User: What is the target, and where does the binder sit on it?

Expert: It is the bacterial UPF0102 protein H0V09_08110. The site spans a helix, the proline-containing loop after it, a neighbouring strand and the end of the chain.

User: Here are the sequences.

Target: MTPDGLCHGARELGNDGESAAALYLESRGFRIAARNLRIGRTEVDLVARKRGTLVFCEVKTRRSARLGLPELAVNARKQQRLLRAAAAYLARHPPAGEVRFDVISVVEDDRGHLRVRHIEGAFRPW

Starting minibinder: GSSNLEKAFKKVLKKTKSGVRTIVKLFLPGVREARRKAKTPEEKRKAAKELIKRFKEIAKVGKKLGVSEKEIRNAGPTAYLLIKYLVLD

Computed backbone of the complex, before any changes:
């Protein structure tokens, strides 16, 4: 019995959200290449691949309330951090024909159900 | 070496309307193939070092010859990211 079991009493929405996002991406044919990847001063929530596409995903989670467009945006500082992380990743891992930066919104409703929304290409560096 | 690359870059930029595109097309497939073929840890390290070296030379020559950021973006996201965020700092 590992001490690392899930905490049911406090339900960690962030962990559930990232797991839901990963399952969503897998259901769409992506392979999860990394989770919570630390590169320099930046942590990338999910890195996924499908054919020639490499996706760096920001996962945004919350309980019961809808996420609006401002909450789904990736601010300029975070964009720069993700761009640097993507470059460092590509220097050490197989190249990709397309590189994309996505946001995956996970909202837990009042009944405890997770609703996933996938924003493809939330920003482009070019 | 880098002098051969610079000469080729100059010739292509002066001779064709698509010179920057031509240099990018010659660069990307070879780098992608070398990384794809690397299987052992040592081969992967060597491929990564060669990748960075080639991008540094392309970036240095391009800067010297006045190649615009737009032209670098047209090389695609992998080349753009490596040049802008890994090689040039």
């Amino acid at each position: 019995m590992t001490p690392d079991g899930l905490c049911h009493g406090a339900r960690e929405l962030g962990n559930d959200g990232e797991s839901a996002a990963a399952l969503y991406l897998e259901s769409r044919g992506f392979r999860i290449a990394a989770r919570n990847l630390r590169i320099g001063r930046t942590e990338v929530d999910l890195v996924a691949r499908k054919r020639g596409t490499l996706v760096f995903c920001e996962v945004k989670t919350r309980r019961s309330a809808r996420l609006g467009l401002p909450e789904l945006a990736v601010n300029a500082r975070k964009q720069q951090r993700l761009l640097r992380a993507a470059a460092a990743y590509l220097a050490r891992h197989p190249p990709a024909g397309e590189v994309r930066f996505d946001v995956i919104s996970v909202v837990e409703d009042d009944r405890g159900h997770l609703r996933v929304r996938h924003i493809e290409g939330a920003f482009r560096p070019w | 070496g880098s002098s051969n690359l610079e000469k080729a870059f100059k010739k292509v930029l002066k001779k064709t309307k698509s010179g920057v595109r031509t240099i990018v097309k010659l660069f990307l497939p070879g780098v992608r193939e070398a990384r794809r073929k690397a299987k052992t840890p040592e081969e992967k390290r060597k491929a990564a070092k060669e990748l960075i070296k080639r991008f540094k030379e392309i970036a240095k020559v391009g800067k010297k010859l006045g190649v615009s950021e737009k032209e670098i973006r047209n090389a695609g996201p992998t080349a753009y990211l490596l040049i802008k965020y890994l090689v040039l700092d």

How do they meet?

Expert: Mostly through binder helix 4, which lies against target Leu83, Arg84, Ala87, Ala91, Val99 and Trp126. All structures and outcomes here are computed by a prediction model, not measured in an assay. Each variant is compared with the incumbent, the best design so far.

User: What does R32N do?

Expert: It ranks higher and becomes the incumbent. Arg32, in binder helix 2, only grazes target Pro95, and asparagine makes no lasting contact. Elsewhere, binder Tyr80 gains packing on target Pro125, and binder Leu82 on target Ala87, so the benefit may be indirect.

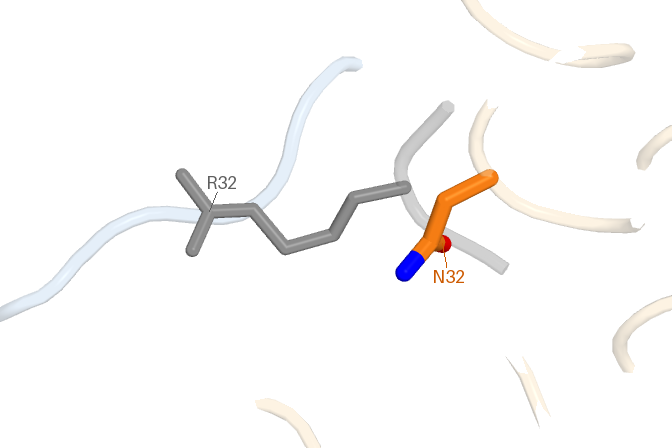
R32N, with the old binder overlaid on the new pose and no target residue near enough to draw; close-ups show old side chains gray, new ones orange and target residues blue. These views use one predicted model apiece and draw its polar contacts as dashes; the description keeps to bonds found in a majority of the models.

User: And Y85F?

Expert: Predicted binding is unchanged, so the incumbent stays. Tyr85, in binder helix 4, rests on target Gln80, Leu83 and Arg84. Phenylalanine loses Gln80 but holds the others, suggesting that the ring matters more than its hydroxyl.

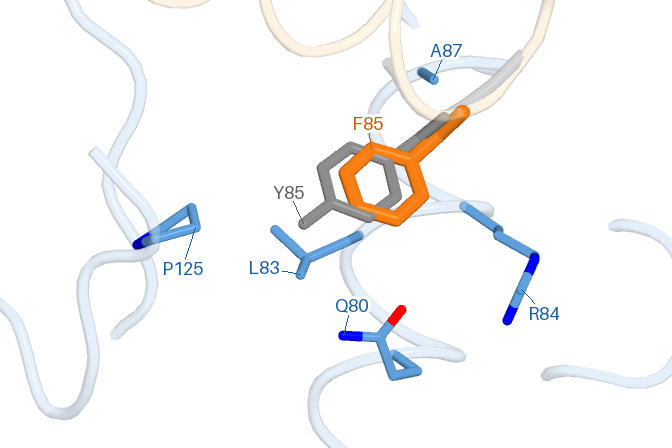
Y85F beside target Gln80, Leu83 and Arg84.

User: What about L81A?

Expert: It is a large predicted loss. Leu81, in binder helix 4, nestles among target Leu83, Ala87, Leu90, Val99 and Trp126. With alanine, the model cannot place the binder confidently, probably because a methyl group leaves this hydrophobic patch unfilled.

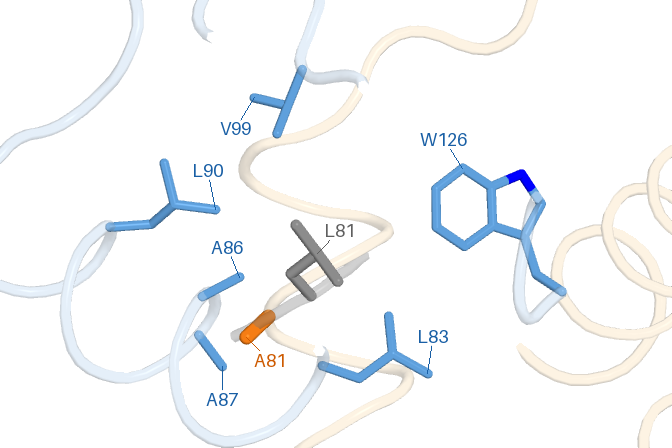
L81A among target Leu83, Ala87, Leu90, Val99 and Trp126.

User: How does A48Y/D89S fare?

Expert: It comes out ahead in the prediction, and both substitutions carry forward. In binder helix 3, Ala48 touches target Arg92, while the larger tyrosine also covers Ala91. At the binder's tip, serine gives up Asp89's salt bridge to target Arg84, and binder Leu81 separately loses target Leu90. The added packing may help, but neither substitution is tested alone.

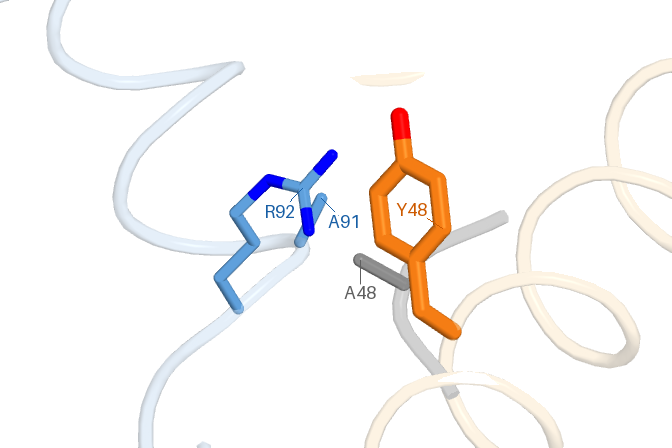
A48Y beside target Ala91 and Arg92.

User: And Y85F on this incumbent?

Expert: It ranks about level and is not kept. Binder Tyr85 now hydrogen-bonds to target Gln80. Phenylalanine cannot, but it preserves the packing on Gln80, Leu83 and Arg84, so that bond looks dispensable.

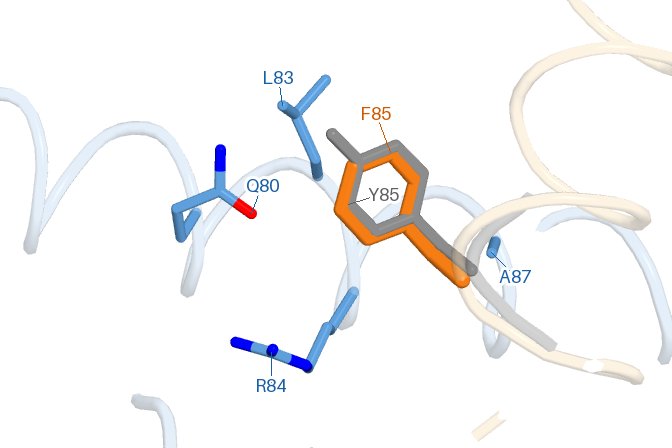
Y85F with target Gln80, Leu83, Arg84 and Ala87.

User: What happens with L51Y/T78V?

Expert: Predicted binding is sharply reduced. Leu51, in binder helix 3, sits against target Ala91, and Thr78, in helix 4, brushes target Leu90, Ala96 and Val99. The variant has no reliable placement. Tyrosine may crowd the interface, or the threonine hydroxyl may be missed, but the effects cannot be separated.

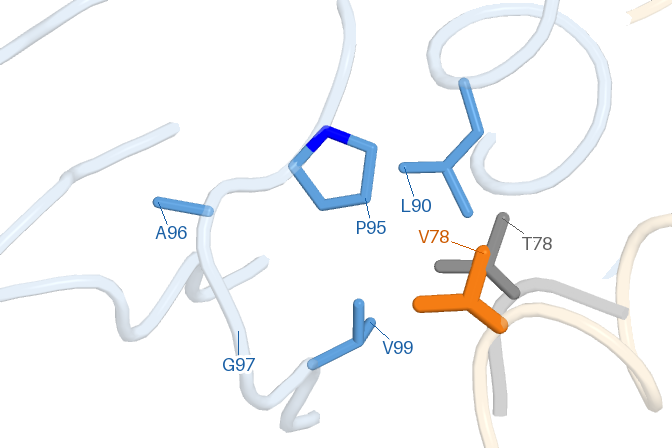
T78V near target Leu90, Pro95, Ala96 and Val99.

User: And N32F/Y85F?

Expert: This variant ranks lower. Binder Asn32 lies against target Pro95 in the incumbent, whereas phenylalanine hardly reaches it. Binder Phe85 loses target Gln80, and binder Leu82 loses target Ala87. Since Y85F alone is neutral, N32F is the likelier cause.

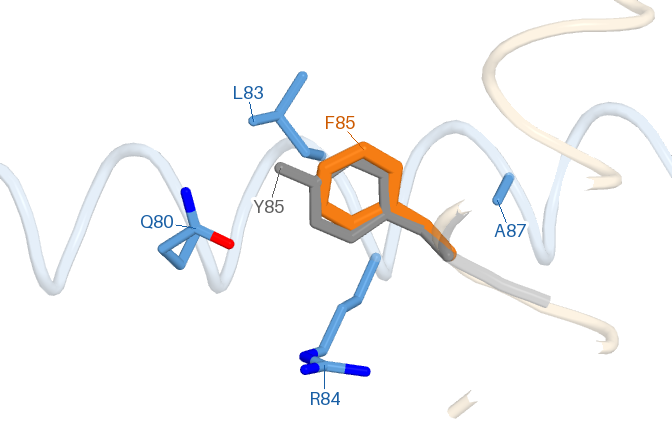
Y85F near target Gln80, Leu83, Arg84 and Ala87.

User: What does P77R do?

Expert: It gives a large predicted gain and becomes the incumbent. Pro77, in binder helix 4, contacts target Val99 and Trp126, and arginine keeps only Trp126. The pose shifts: binder Val20 settles onto target Pro95, Ala96 and Gly97, while binder Asn32 leaves Pro95 and binder Arg35 loses its backbone hydrogen bonds to target Leu90 and His93. Replacing a rigid proline with a longer side chain may allow a better overall fit.

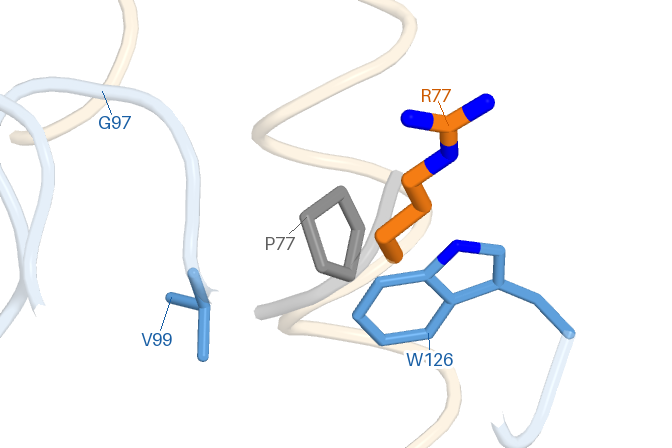
P77R with target Gly97, Val99 and Trp126.

User: How about L82N?

Expert: It falls far behind in the prediction. Leu82, in binder helix 4, packs against target Leu90 and Ala91, which asparagine only skims. Binder Tyr80 also loses its hold on target Pro125. A short polar amide seems a poor match for this nonpolar surface.

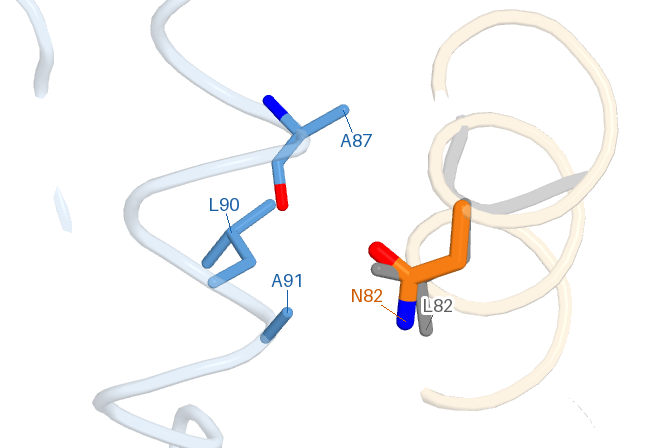
L82N facing target Ala87, Leu90 and Ala91.

User: And Y85D?

Expert: Predicted binding is reduced. Binder Tyr85's contacts with target Gln80, Leu83 and Arg84 vanish, and aspartate touches only Ala87. It forms no salt bridge with Arg84, so the charge apparently offers nothing to replace the ring.

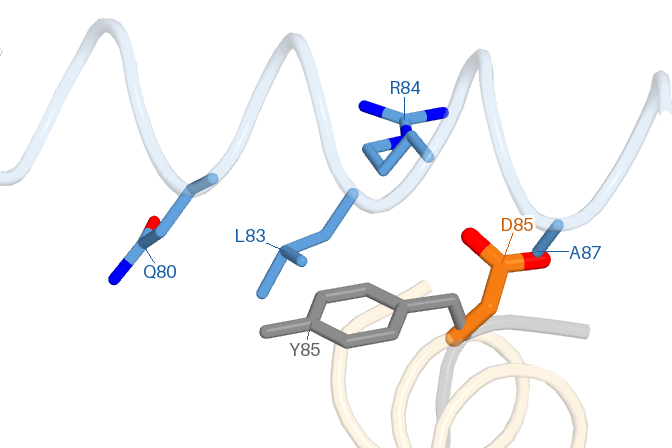
Y85D beside target Gln80, Leu83, Arg84 and Ala87.

User: What about V24T/Y85N?

Expert: The pair ranks lower. Val24, in binder helix 2, lies on target Pro94 and Pro95, and the more polar threonine keeps only Pro94. Binder Asn85 touches target Arg84 and Ala87 but loses Gln80 and Leu83. This echoes Y85D, though either substitution could contribute.

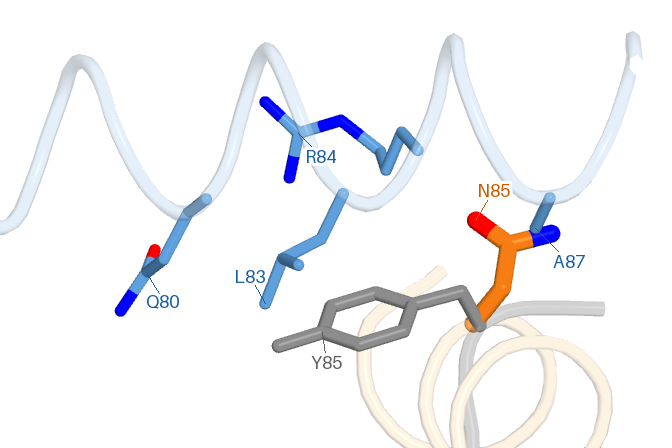
Y85N beside target Gln80, Leu83, Arg84 and Ala87.

User: How does N74R/L81Y do?

Expert: It is a large predicted loss, with a different pose. In binder helix 4, Asn74 contacts target Gly97 and Glu98, whereas arginine hydrogen-bonds to the backbone of Pro94. Binder Leu81 now sits on target Phe101, Pro125 and Trp126, but tyrosine lands on Leu90, Pro95 and Val99. It may fit leucine's space poorly, although N74R could also drive the rearrangement.

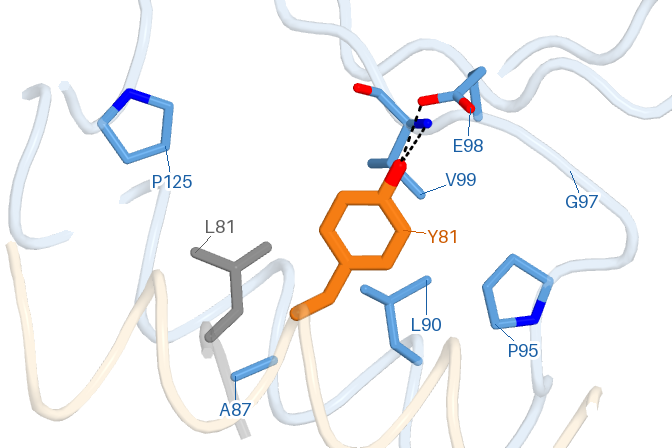
L81Y among target Leu90, Pro95, Val99 and Pro125.

User: And R21N/R77F?

Expert: Predicted binding holds steady, and the incumbent stays. In binder helix 2, asparagine loses Arg21's packing on target Pro94, Pro95 and Ala96 but still hydrogen-bonds to that loop's backbone. Binder Phe77 spreads over target Val99, Phe101, Pro125 and Trp126, while binder Leu81 loses Trp126. The effects may cancel, but a positive charge at binder position 77 does not look essential.

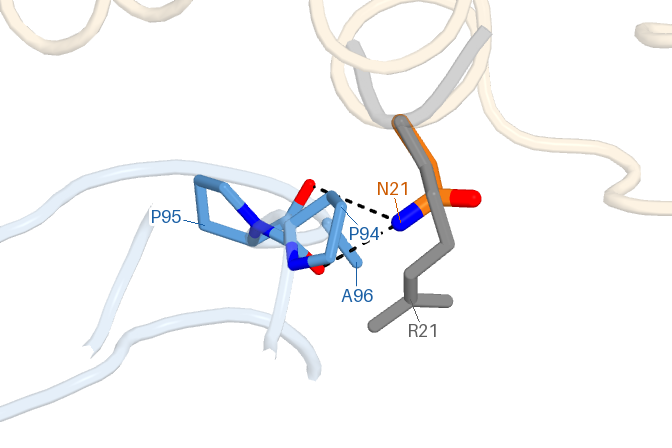
R21N against target Pro94, Pro95 and Ala96.

User: What happens with L82Y?

Expert: It ranks about the same and is not adopted. Tyrosine retains binder Leu82's packing on target Leu90 and Ala91 and adds a hydrogen bond to the Leu90 backbone, while some packing elsewhere is lost. Its ring probably supplies the nonpolar surface that asparagine lacks.

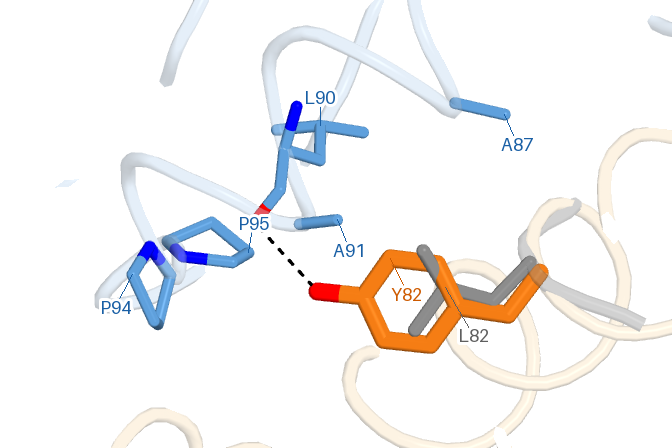
L82Y with target Ala87, Leu90 and Ala91.

User: And Y85F in the shifted pose?

Expert: Predicted binding is again unchanged, and tyrosine stays. Binder Phe85 lacks the hydrogen bond to target Gln80 yet still covers Gln80, Leu83 and Arg84. Set beside aspartate and asparagine, this points to ring packing as the useful feature.

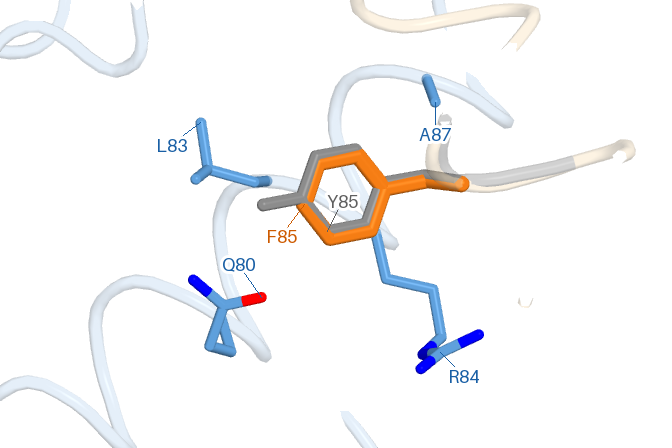
Y85F against target Gln80, Leu83 and Arg84.

User: What about L28F/L82R?

Expert: It ranks far lower. Leu28, in binder helix 2, touches target Ala91, and phenylalanine adds Leu90. Binder Arg82 keeps target Ala91 but trades Leu90 for packing and a backbone hydrogen bond at Ala87. Binder Val20 and Arg21 lose contacts with target Pro95. Extra bulk or a charge on this nonpolar patch could be responsible.

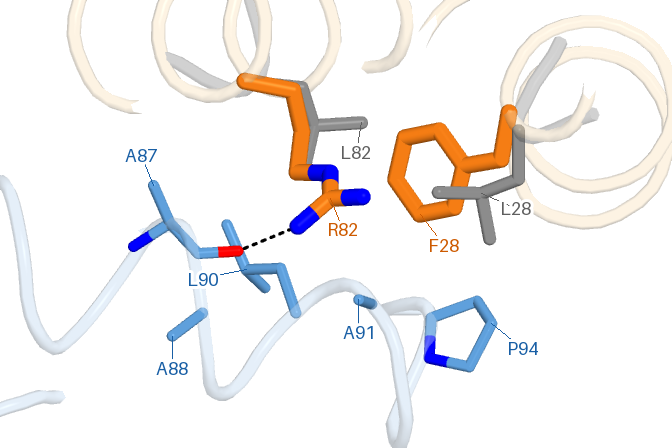
L28F/L82R around target Ala87, Leu90, Ala91 and Pro94.

User: How does S18A fare?

Expert: It draws level in the prediction and is not kept. Ser18, in a binder loop, hydrogen-bonds to the backbone of target Ala96. Alanine makes only a glancing contact there, so the bond seems to add little.

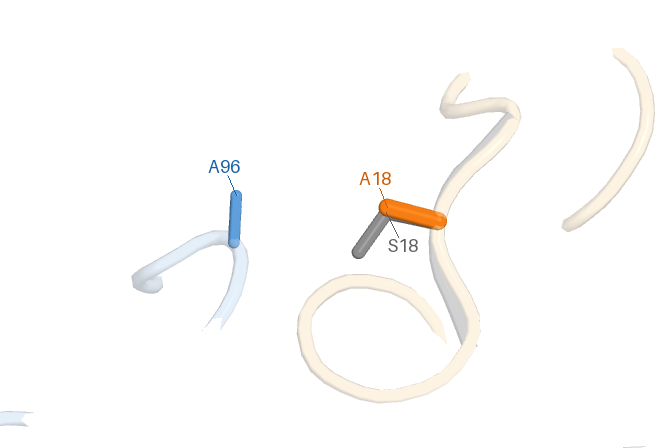
S18A next to target Ala96.

User: And K25V?

Expert: Predicted binding is essentially unchanged, leaving the incumbent in place. Lys25, in binder helix 2, leans on target Pro94, and valine does likewise. The contact probably needs only a little hydrocarbon surface, which both provide.

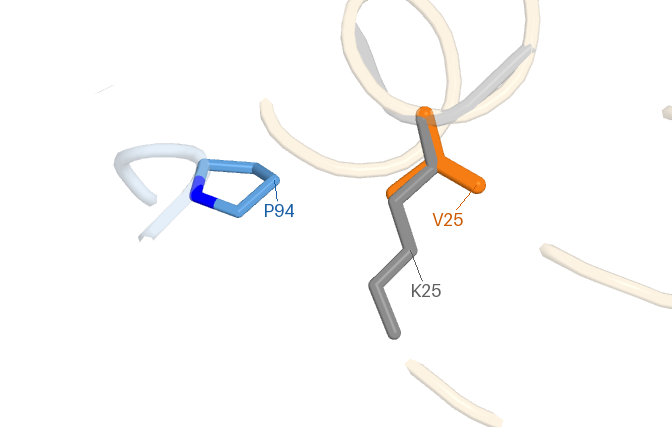
K25V next to target Pro94.

User: What does S18D/L28F do?

Expert: It comes out far behind in the prediction. Binder Asp18 loses serine's bond to target Ala96 and just grazes Gly52, while binder Phe28 stays on target Ala91. Binder Val20 and Arg21 lose part of their grip on the target's proline loop, and binder Arg77 nears the like-charged target Arg124. Both variants containing L28F do badly, making it a suspect, but it is never tested alone.

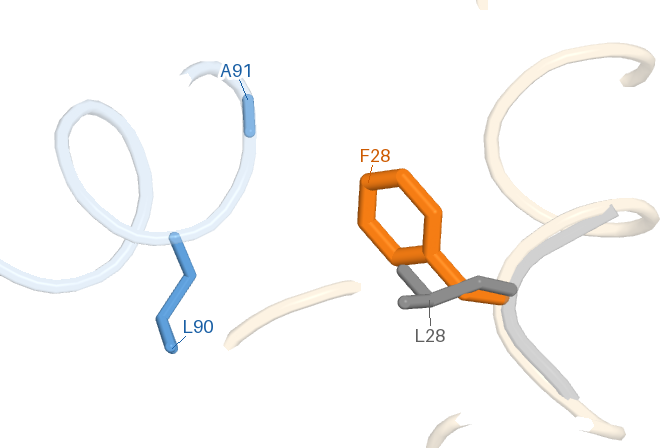
L28F near target Leu90 and Ala91, with the old binder overlaid on the new pose.

User: Which design is best overall?

Expert: The one carrying R32N/A48Y/P77R/D89S. It ranks far higher than the start, and its interface is predicted with confidence.

Final sequence: GSSNLEKAFKKVLKKTKSGVRTIVKLFLPGVNEARRKAKTPEEKRKAYKELIKRFKEIAKVGKKLGVSEKEIRNAGRTAYLLIKYLVLS

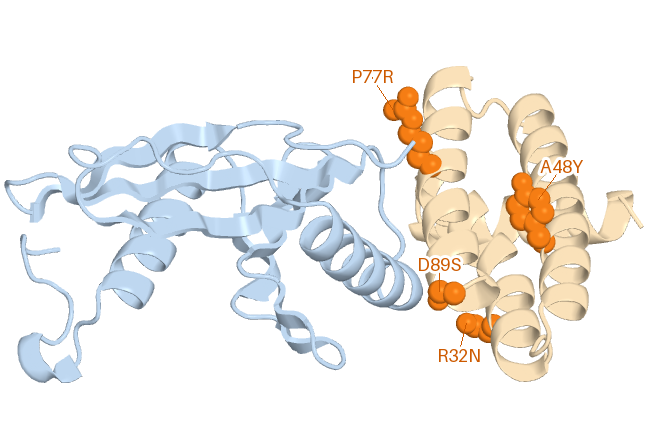
The final complex, with the target pale blue, the binder pale orange and side chains that differ from the start as orange spheres.

User: So what does this target want from a binder?

Expert: The predictions favor nonpolar packing from binder helix 4, supported by helix 2. They favor leucine at binder position 81, against target Phe101, Pro125 and Trp126; leucine or tyrosine at 82, against target Leu90 and Ala91; and an aromatic ring at 85, across target Gln80, Leu83 and Arg84. At binder position 77, beside target Trp126, arginine is much preferred to proline, and phenylalanine may also serve.

In helix 2, binder Val20, Arg21 and Val24 hold the target's loop from Pro94 to Gly97, and several losing variants loosen that grip. Binder position 18 tolerates alanine and 25 tolerates valine, while asparagine does best of the residues tried at 32.

The predictions argue against shrinking binder Leu81 or placing short polar side chains at 82 or 85. Phenylalanine at binder position 28 or 32, tyrosine at 51 or 81, and arginine at 82 also deserve caution, though each appears only in paired substitutions.